The target is a PPC domain-containing protein from Archangium lansinium.

Target sequence: MPSSASWGNTVTLVTGVDGWDDDVTHPFLLNGAALVDLSENVGLKIAVPEGATKLTVTTQGPTGTSRDPGDVDLYILNLKPPSTTKYTCKSEYVGIKQVCTITNPPPGSWYIQTYLTSGTYDVKATYE

Starting binder, a nanobody (VHH) numbered sequentially along its chain: EVQLVESGGGLVQAGGSLRLSCVASGIDLSDNAMAWYRQPPGNERDWVATISEESTSYADSVKGRFTVSRDNAKNTLYLQMNSLEPEDTATYYCWDNEDSIWGQGTLVTVSS

Predicted starting complex, target first:
Amino acid sequence: MPSSASWGNTVTLVTGVDGWDDDVTHPFLLNGAALVDLSENVGLKIAVPEGATKLTVTTQGPTGTSRDPGDVDLYILNLKPPSTTKYTCKSEYVGIKQVCTITNPPPGSWYIQTYLTSGTYDVKATYE
Amino acid sequence: EVQLVESGGGLVQAGGSLRLSCVASGIDLSDNAMAWYRQPPGNERDWVATISEESTSYADSVKGRFTVSRDNAKNTLYLQMNSLEPEDTATYYCWDNEDSIWGQGTLVTVSS
Repeated sequence: MPSSASWGNTVTLVTGVDGWDDDVTHPFLLNGAALVDLSENVGLKIAVPEGATKLTVTTQGPTGTSRDPGDVDLYILNLKPPSTTKYTCKSEYVGIKQVCTITNPPPGSWYIQTYLTSGTYDVKATYE
Repeated sequence: EVQLVESGGGLVQAGGSLRLSCVASGIDLSDNAMAWYRQPPGNERDWVATISEESTSYADSVKGRFTVSRDNAKNTLYLQMNSLEPEDTATYYCWDNEDSIWGQGTLVTVSS
């Protein structure tokens, strides 16, 4: 069961092919939090405060190494859900481990979308 | 070729005003989240303002003095800078968040 943001809002985990088309509330991650053991696509958000110098979003598998089995792609965008053609950062390397890093990110909601081809993965977002 | 080109920078006395423009070519800026950043001499780029489809937001240091806007018919993003201070001296960049594109920058120098 993916964890929800601890700030008290009602959270609906968006799963399935597009995650964003269903008019559902996308869950927020708290800074440094992860959703683990994911076996579907997810759409998530993280609220980045003014003054953050770096935002890092990662996916990884059970060992946390690039050799974990499976394949997932990662896309992120500020203020709107990303797509395969609209994103601030994408990471589509073969495998489960993907990383997006944004230096001096604009504040506000950062949307995170994954596309899972196979395997299981965790997703984590951290700003500093 | 996709480009963002800033203009309108220059030398201005403290208390003065400038309006910066960012003209896009090769892409349509309509409804894109766009931002202005600035890089003071010898420092990192700092976020200044963001405009999205229906909202604007500003860094605390410029709130009330700067206004971001856009003209979709001209494919242009603007930054109106009023009550300028020497601390506003920087190269100003526009940024297309959704296409990950930066402009070349325009220098603003505020003298005391």

All complexes described here are computer models, and every binding outcome is predicted from them rather than measured.

The first mutant has leucine in place of Ser100, a residue in the binder's CDR3 that hydrogen-bonds to the backbone of target Thr88. Predicted binding is sharply reduced against the starting design, which remains the baseline. The mutant cannot be placed reliably on the target. Leucine has no hydroxyl to make the serine's bond and may also fit poorly so near the target's backbone.

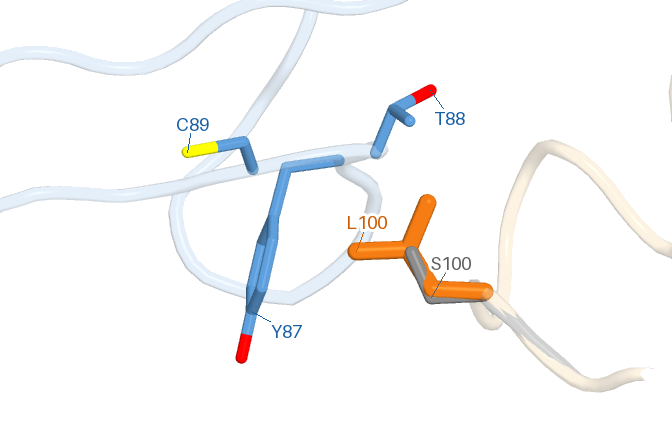
Leucine (orange) in place of binder Ser100 (gray), with the mutant laid onto the baseline's pose beside target Tyr87, Thr88 and Cys89 (blue). Throughout, dashed lines are the polar contacts of just the one model drawn; the description keeps to bonds found in a majority of the models.

Tyrosine in place of Ser57 changes a CDR2 residue that has no consistent contact with the target. This mutant outperforms the baseline in silico and replaces it. Tyr57 rests against target Leu79, and binder Ser52 now meets the same leucine. The aromatic ring probably spans a gap that serine cannot, covering some exposed hydrophobic surface.

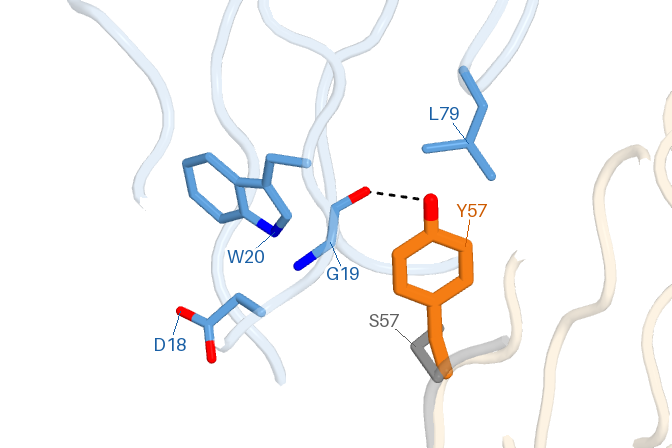
Tyrosine in place of binder Ser57, with the earlier binder laid onto the new pose near target Asp18, Gly19, Trp20 and Leu79.

With serine in place of Ala59, the edit falls on a CDR2 residue that only grazes target Glu50. Predicted binding is essentially unchanged, and the baseline keeps alanine. Serine makes the same faint contact, so its hydroxyl apparently finds no useful partner.

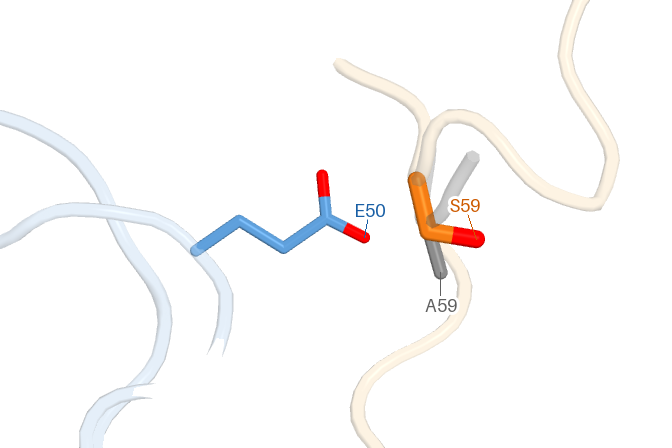
Serine in place of binder Ala59, beside target Glu50.

Also in CDR2, threonine in place of Ser52 adds a methyl group to a side chain lying against target Leu79. The mutant underperforms in silico and is set aside. Threonine still touches Leu79, so the contacts do not explain the loss. Branching close to the backbone may be awkward at this point in the loop.

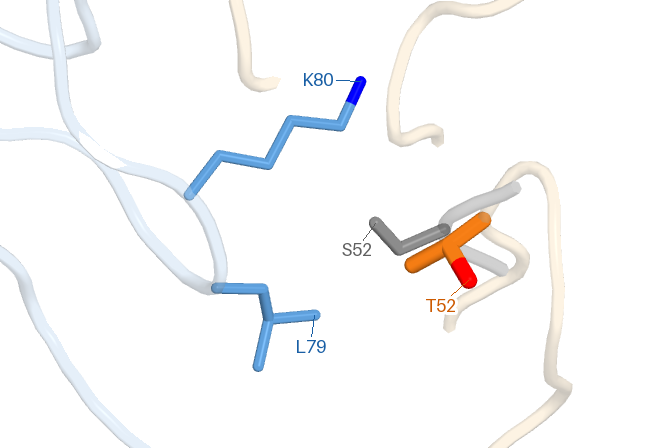
Threonine in place of binder Ser52, near target Leu79 and Lys80.

The next mutant combines aspartate in place of Asn32, histidine in place of Ser52 and threonine in place of Glu98. In the baseline, CDR1's Asn32 hydrogen-bonds to target Lys86, and Ser52 touches target Leu79. Glu98, in CDR3, lies along target Leu77, Lys80 and Lys86, forms a salt bridge with Lys80 and shares a backbone hydrogen bond with target Tyr87. Predicted binding is greatly reduced, and none of the edits is kept. No dependable model of the complex emerges. Removing the carboxylate that pairs with Lys80 is a plausible cause, but its effect cannot be separated from the other edits.

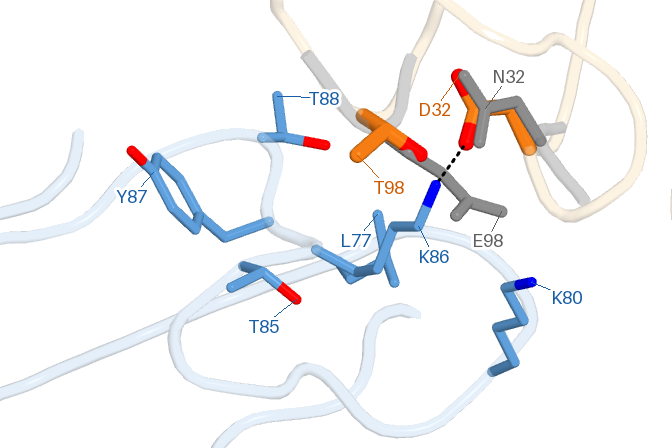
Threonine in place of binder Glu98 and aspartate in place of binder Asn32, with target Leu77, Lys80, Lys86 and Tyr87.

Three CDR3 edits come together: glutamine in place of Asn97, tryptophan in place of Asp99 and phenylalanine in place of Ser100. Asn97 hydrogen-bonds to the backbone of target Asn78 and, through both its side chain and its backbone, to target Thr88. Asp99 forms a salt bridge with target Lys86, while Ser100 only brushes target Tyr87 and Thr88 in this baseline. In silico the mutant underperforms by a wide margin, so the baseline stands. Its position on the target is uncertain. Three larger side chains may crowd the loop, and the charge that pairs with Lys86 is gone.

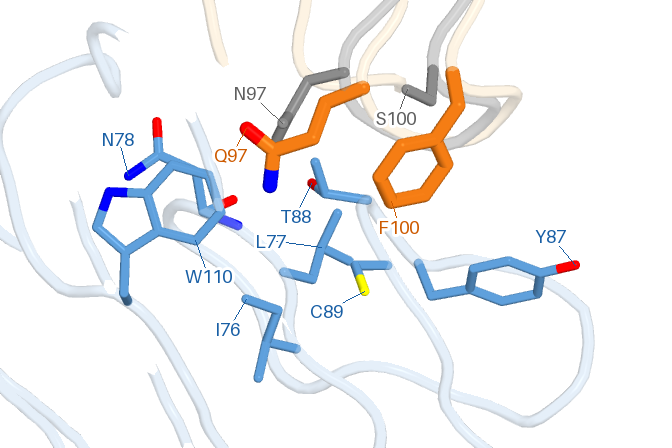
Glutamine in place of binder Asn97 and phenylalanine in place of binder Ser100, laid onto the baseline's pose near target Asn78, Tyr87, Thr88 and Trp110.

Aspartate in place of Glu98 shortens the binder residue that pairs with target Lys80, lies against target Leu77 and Lys86, and bonds to the backbone of target Tyr87. Predicted binding is reduced, and glutamate stays. Asp98 retains the packing and salt bridge with Lys80 but gives up the other contacts. Farther away, binder Ser52 and Tyr57 leave target Leu79, and binder Tyr37 loses its hydrogen bond to the backbone of target Asn104. With these neighbours, the binder may have to shift for the shorter acid to reach the lysine.

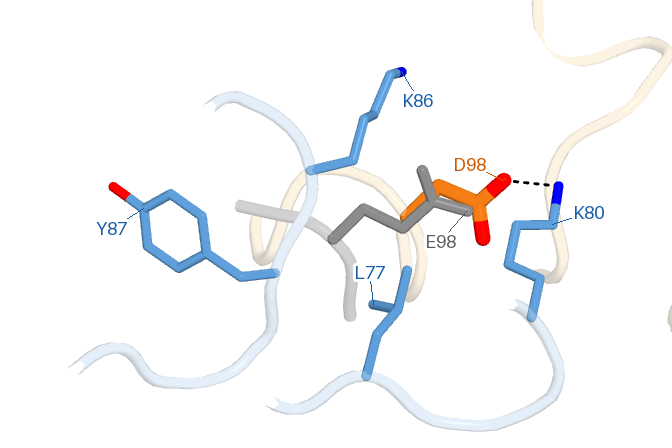
Aspartate in place of binder Glu98, among target Leu77, Lys80, Lys86 and Tyr87.

Tyrosine in place of Ser100 puts a ring where the binder makes only glancing contact with target Tyr87 and Thr88. This mutant underperforms the baseline in silico and is dropped. Tyr100 does settle against target Thr88 and Ile102. However, binder Asp99 loses its salt bridge with target Lys86, and the backbones of binder Arg45 and Glu98 lose their bonds to target Asn104 and Tyr87, respectively. Making room for the ring seems to cost more than its packing returns.

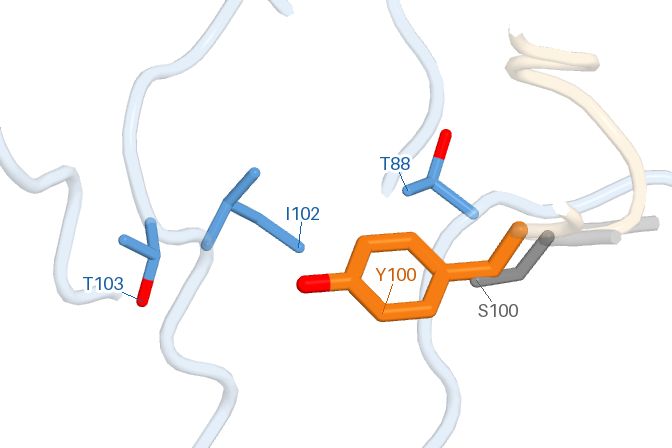
Tyrosine in place of binder Ser100, beside target Thr88, Ile102 and Thr103.

Another mutant carries glycine in place of Asp31, alanine in place of Thr50 and valine in place of Tyr57. The backbone of Asp31, in CDR1, hydrogen-bonds to target Lys80. In CDR2, Thr50 lightly touches target Leu79 and Pro106, and Tyr57 covers part of that leucine. Predicted binding is much reduced, leaving the baseline as it is. The modelling gives no trustworthy arrangement of the pair. All three side chains shrink, which could strip packing from Leu79 and loosen CDR1, though no single edit can be blamed.

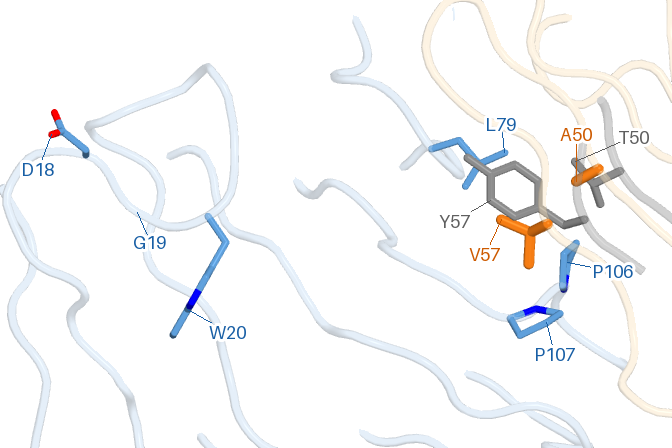
Valine in place of binder Tyr57 and alanine in place of binder Thr50, near target Trp20, Leu79, Pro106 and Pro107.

Leucine in place of Asn97 exchanges the CDR3 amide that hydrogen-bonds to target Asn78 and Thr88 for a hydrocarbon of similar size. Predicted binding is greatly improved, and this mutant becomes the baseline. Leu97 packs against target Pro106, while its backbone keeps the bond to Thr88 and also pairs with the backbone of that threonine. The site probably suits a nonpolar group. A buried amide must shed its water, and its hydrogen bonds may barely repay that cost, whereas leucine benefits from burial.

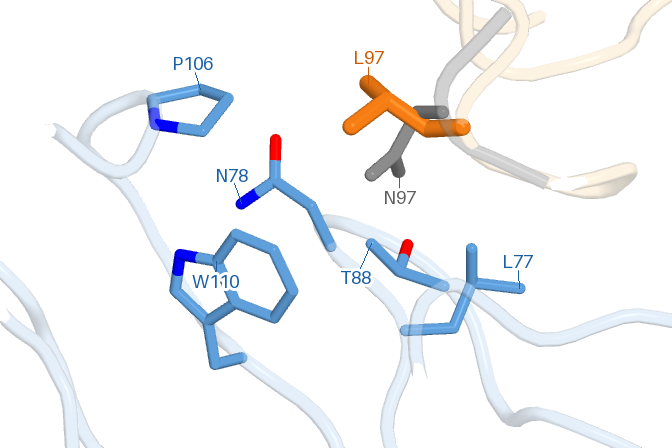
Leucine in place of binder Asn97, with target Asn78, Thr88, Pro106 and Trp110.

Glycine in place of Glu98 removes the binder side chain that runs along target Leu77, Lys80 and Lys86 and pairs with the charge of Lys80. In silico the mutant underperforms, and it is not kept. The backbone bond to target Tyr87 survives and binder Asn32 gains a hydrogen bond to Lys86, but the side-chain contacts vanish and binder Ser52 parts from target Leu79. The backbone bond apparently cannot make up for the missing charge and packing.

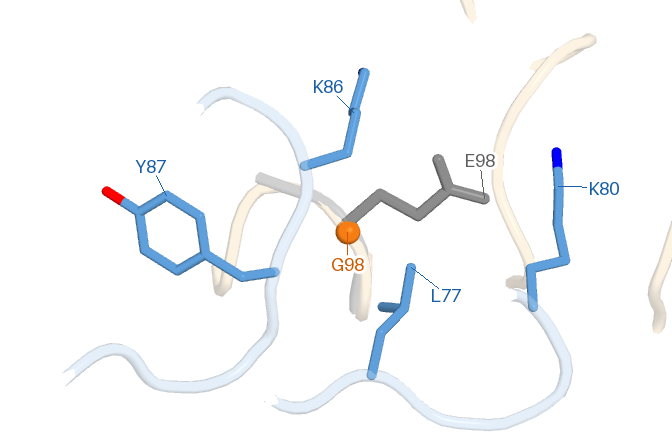
Glycine in place of binder Glu98, near target Leu77, Lys80, Lys86 and Tyr87.

Serine in place of Asp31, threonine in place of Ala33 and phenylalanine in place of Leu97 are tested together. In CDR1, Asp31 bonds through its backbone to target Lys80, and Ala33 just reaches target Asn78. Binder Leu97 contacts target Thr88 and Pro106. Predicted binding is severely reduced, so the baseline holds. There is no reliable bound structure to inspect. Phenylalanine may be too large for the space leucine fills, but the CDR1 edits could also contribute.

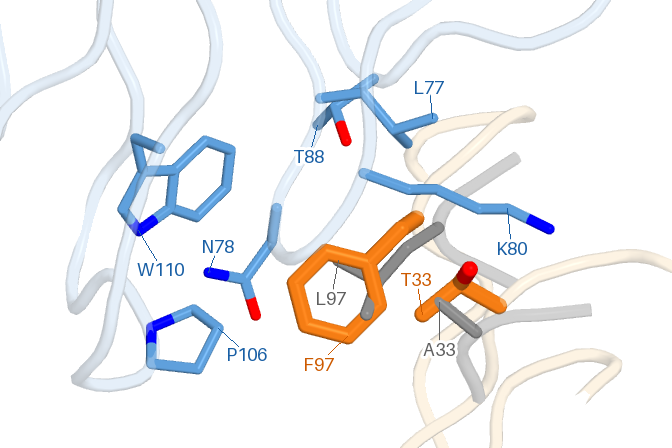
Phenylalanine in place of binder Leu97 and threonine in place of binder Ala33, with target Asn78, Lys80, Thr88, Pro106 and Trp110.

The next mutant edits each CDR, with valine in place of Ala33, tyrosine in place of Ser52 and aspartate in place of Glu98. Ala33 skims target Asn78, Ser52 touches target Leu79, and Glu98 engages target Leu77, Lys80, Lys86 and Tyr87. The combination outperforms the baseline in silico, and all three edits are carried forward.

Val33 now fits against target Asn78, Leu79 and Lys80, and Tyr52 lies over the latter two. Asp98 holds the Lys80 salt bridge, the Tyr87 backbone bond and the contacts with Leu77 and Lys86. Binder Leu97 gains packing with target Asn78 and Trp110, although binder Glu53 loses a salt bridge to Lys80. Since aspartate alone reduces predicted binding on an earlier baseline, its value seems to depend on its neighbours. Fuller packing at binder positions 33, 52 and 97 may accommodate the shorter acid, but the individual contributions are unresolved.

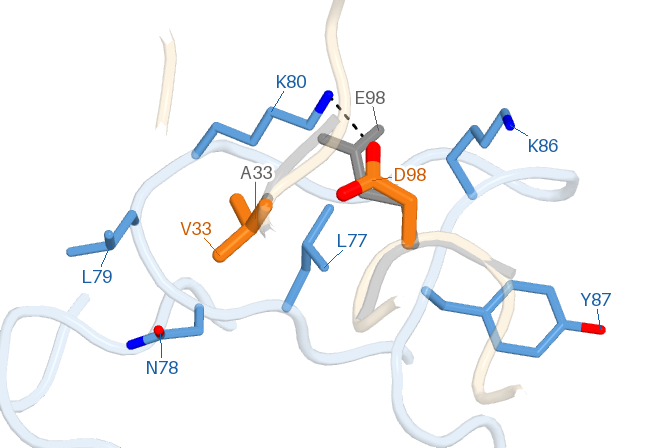
Aspartate in place of binder Glu98 and valine in place of binder Ala33, with target Leu77, Asn78, Leu79, Lys80, Lys86 and Tyr87.

Glutamate in place of Val33 is combined with phenylalanine in place of Tyr52 and arginine in place of Asp99. Binder Val33 and Tyr52 both lean on target Leu79 and Lys80, with the valine also meeting target Asn78, and binder Asp99 pairs with target Lys86. The mutant underperforms heavily in silico and is discarded. It finds no well-defined position on the target. Arginine could repel Lys86 and glutamate could bury a charge against Leu79, while the effect of losing the tyrosine hydroxyl is unknown.

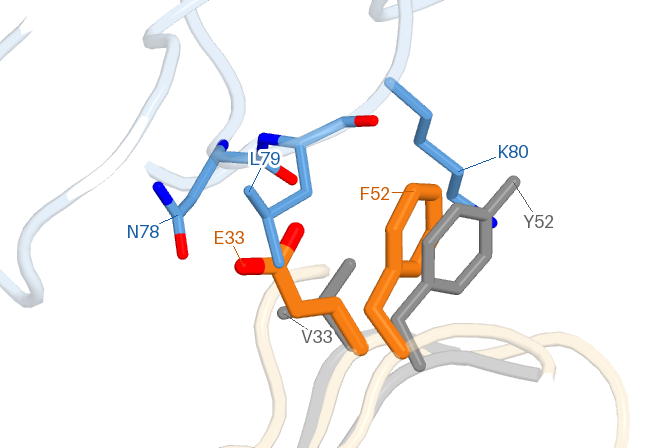
Glutamate in place of binder Val33 and phenylalanine in place of binder Tyr52, laid onto the baseline's pose beside target Asn78, Leu79 and Lys80.

A further mutant has isoleucine in place of Val33, asparagine in place of Leu97 and asparagine in place of Asp98. Val33 lies along target Asn78 to Lys80, and Leu97 sits among target Asn78, Pro106 and Trp110 while bonding to target Thr88. Asp98 pairs with target Lys80 and contacts target Leu77, Lys86 and Tyr87. Predicted binding is strongly reduced, and the baseline is retained.

Ile33 touches target Leu77, Leu79 and Lys80, Asn97 trades packing for hydrogen bonds to target Asn78 and Thr88, and Asn98 keeps only its contact with target Lys86. Binder Asn32 gains a hydrogen bond to that lysine, but binder Asp99 loses its salt bridge there, and binder Ser100 loses its bond to the Thr88 backbone. The single edits at positions 97 and 98 suggest that losing the leucine and the charge both matter.

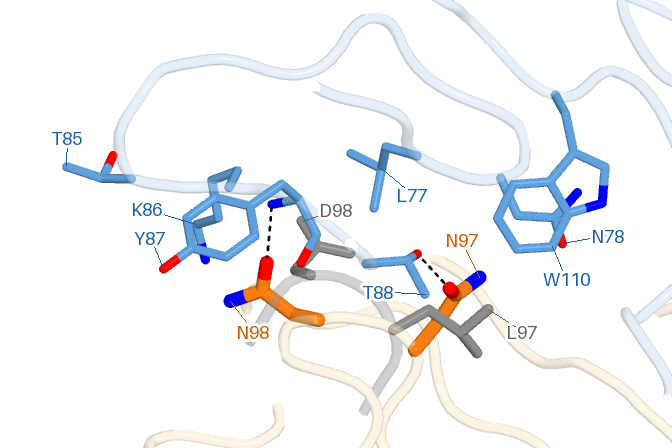
Asparagine in place of both binder Leu97 and Asp98, near target Asn78, Lys86, Tyr87, Thr88 and Trp110.

Glutamine in place of Asn32 lengthens a CDR1 side chain that, in this baseline, scarcely meets target Lys80 and Lys86. The edit leaves predicted binding about unchanged and is not adopted. Glutamine's contacts are just as faint, suggesting that extra reach offers little here.

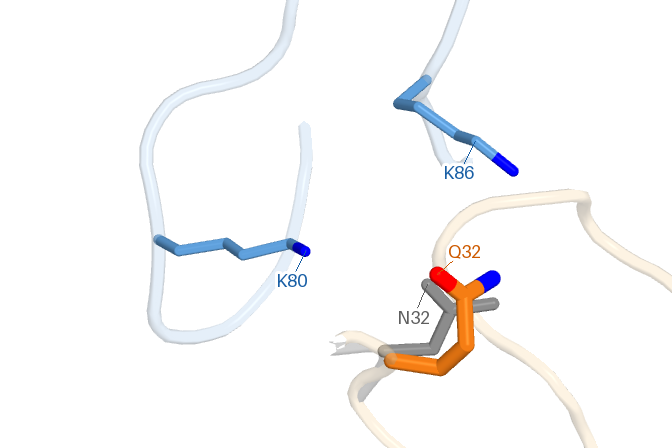
Glutamine in place of binder Asn32, beside target Lys80 and Lys86.

Methionine in place of Ala59 brings a long, nonpolar side chain to the CDR2 position that grazes target Glu50. In silico the mutant roughly matches the baseline, which keeps alanine. Methionine hardly engages Glu50 either, so its added bulk probably lies outside the interface.

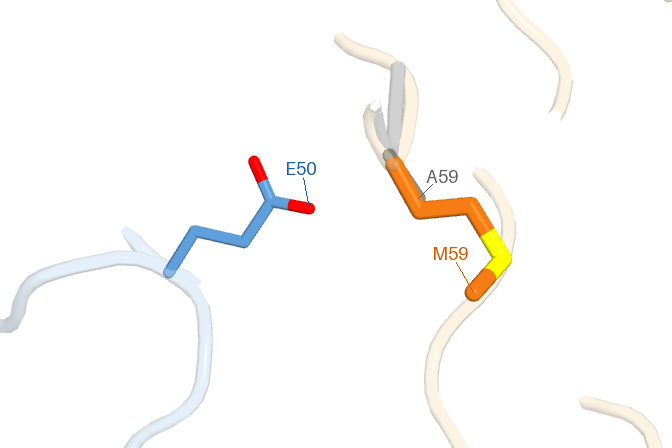
Methionine in place of binder Ala59, near target Glu50.

Asparagine in place of Ala59 puts an amide at the same marginal contact with target Glu50. Predicted binding is again effectively unchanged, and alanine stays. The contact remains slight, as with serine and methionine, which points to a tolerant position at the binder's rim.

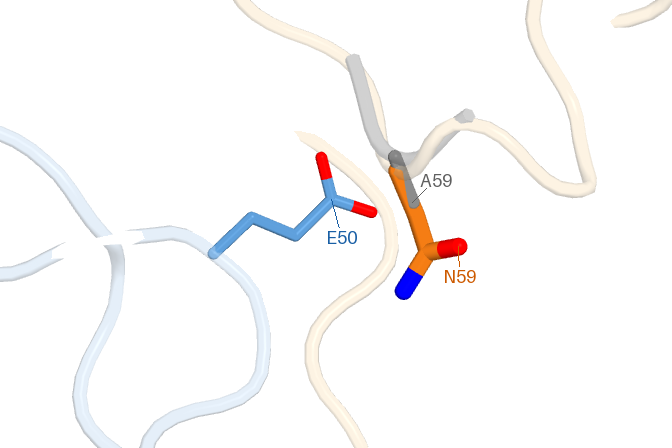
Asparagine in place of binder Ala59, next to target Glu50.

The best design overall has valine in place of Ala33, tyrosine in place of both Ser52 and Ser57, leucine in place of Asn97 and aspartate in place of Glu98. It far outperforms the starting nanobody in silico, and its interface is modelled with confidence.

Final sequence: EVQLVESGGGLVQAGGSLRLSCVASGIDLSDNVMAWYRQPPGNERDWVATIYEESTYYADSVKGRFTVSRDNAKNTLYLQMNSLEPEDTATYYCWDLDDSIWGQGTLVTVSS

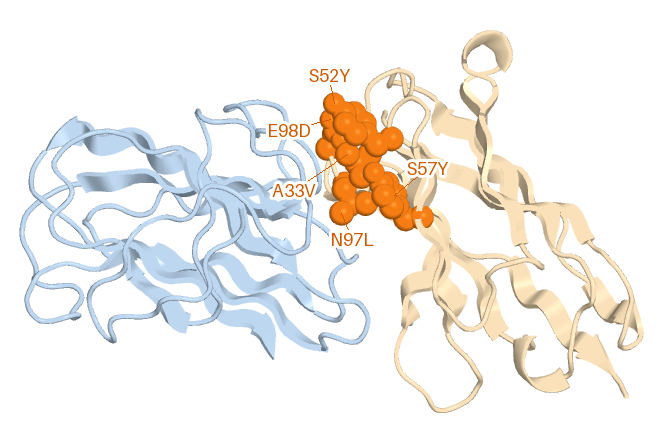
The whole final complex, with the target in pale blue, the binder in pale orange and the side chains that differ from the start as orange spheres.

Against this target, the predictions favor a CDR3 with a medium-sized hydrophobic residue followed by two acids and a serine. Binder Leu97 gives the clearest gain of any single edit and ends up against target Asn78, Pro106 and Trp110. The acid at binder position 98 pairs with target Lys80, and binder Asp99 pairs with target Lys86, although Asp99 is never edited alone. Glutamate at 98 does better in the direct comparison, while aspartate works alongside binder Val33, Tyr52 and Leu97. The loop's backbone bonds to target Tyr87 and Thr88.

The predictions also favor covering target Leu79 and its neighbours, with valine at binder position 33 and tyrosines at 52 and 57. Of these, only Tyr57 is shown to help by itself. Binder Tyr37, Glu44, Arg45, Trp47 and Trp95 meet the target's stretch from Asn104 to Pro107, but their importance is untested. The single edits at binder positions 32 and 59 make little difference.

The single edits to avoid in the binder are leucine or tyrosine at 100, threonine at 52 and glycine at 98. Combinations that remove either CDR3 acid, replace Leu97 or trim Asp31, Thr50 and Tyr57 together are all predicted to bind far more weakly.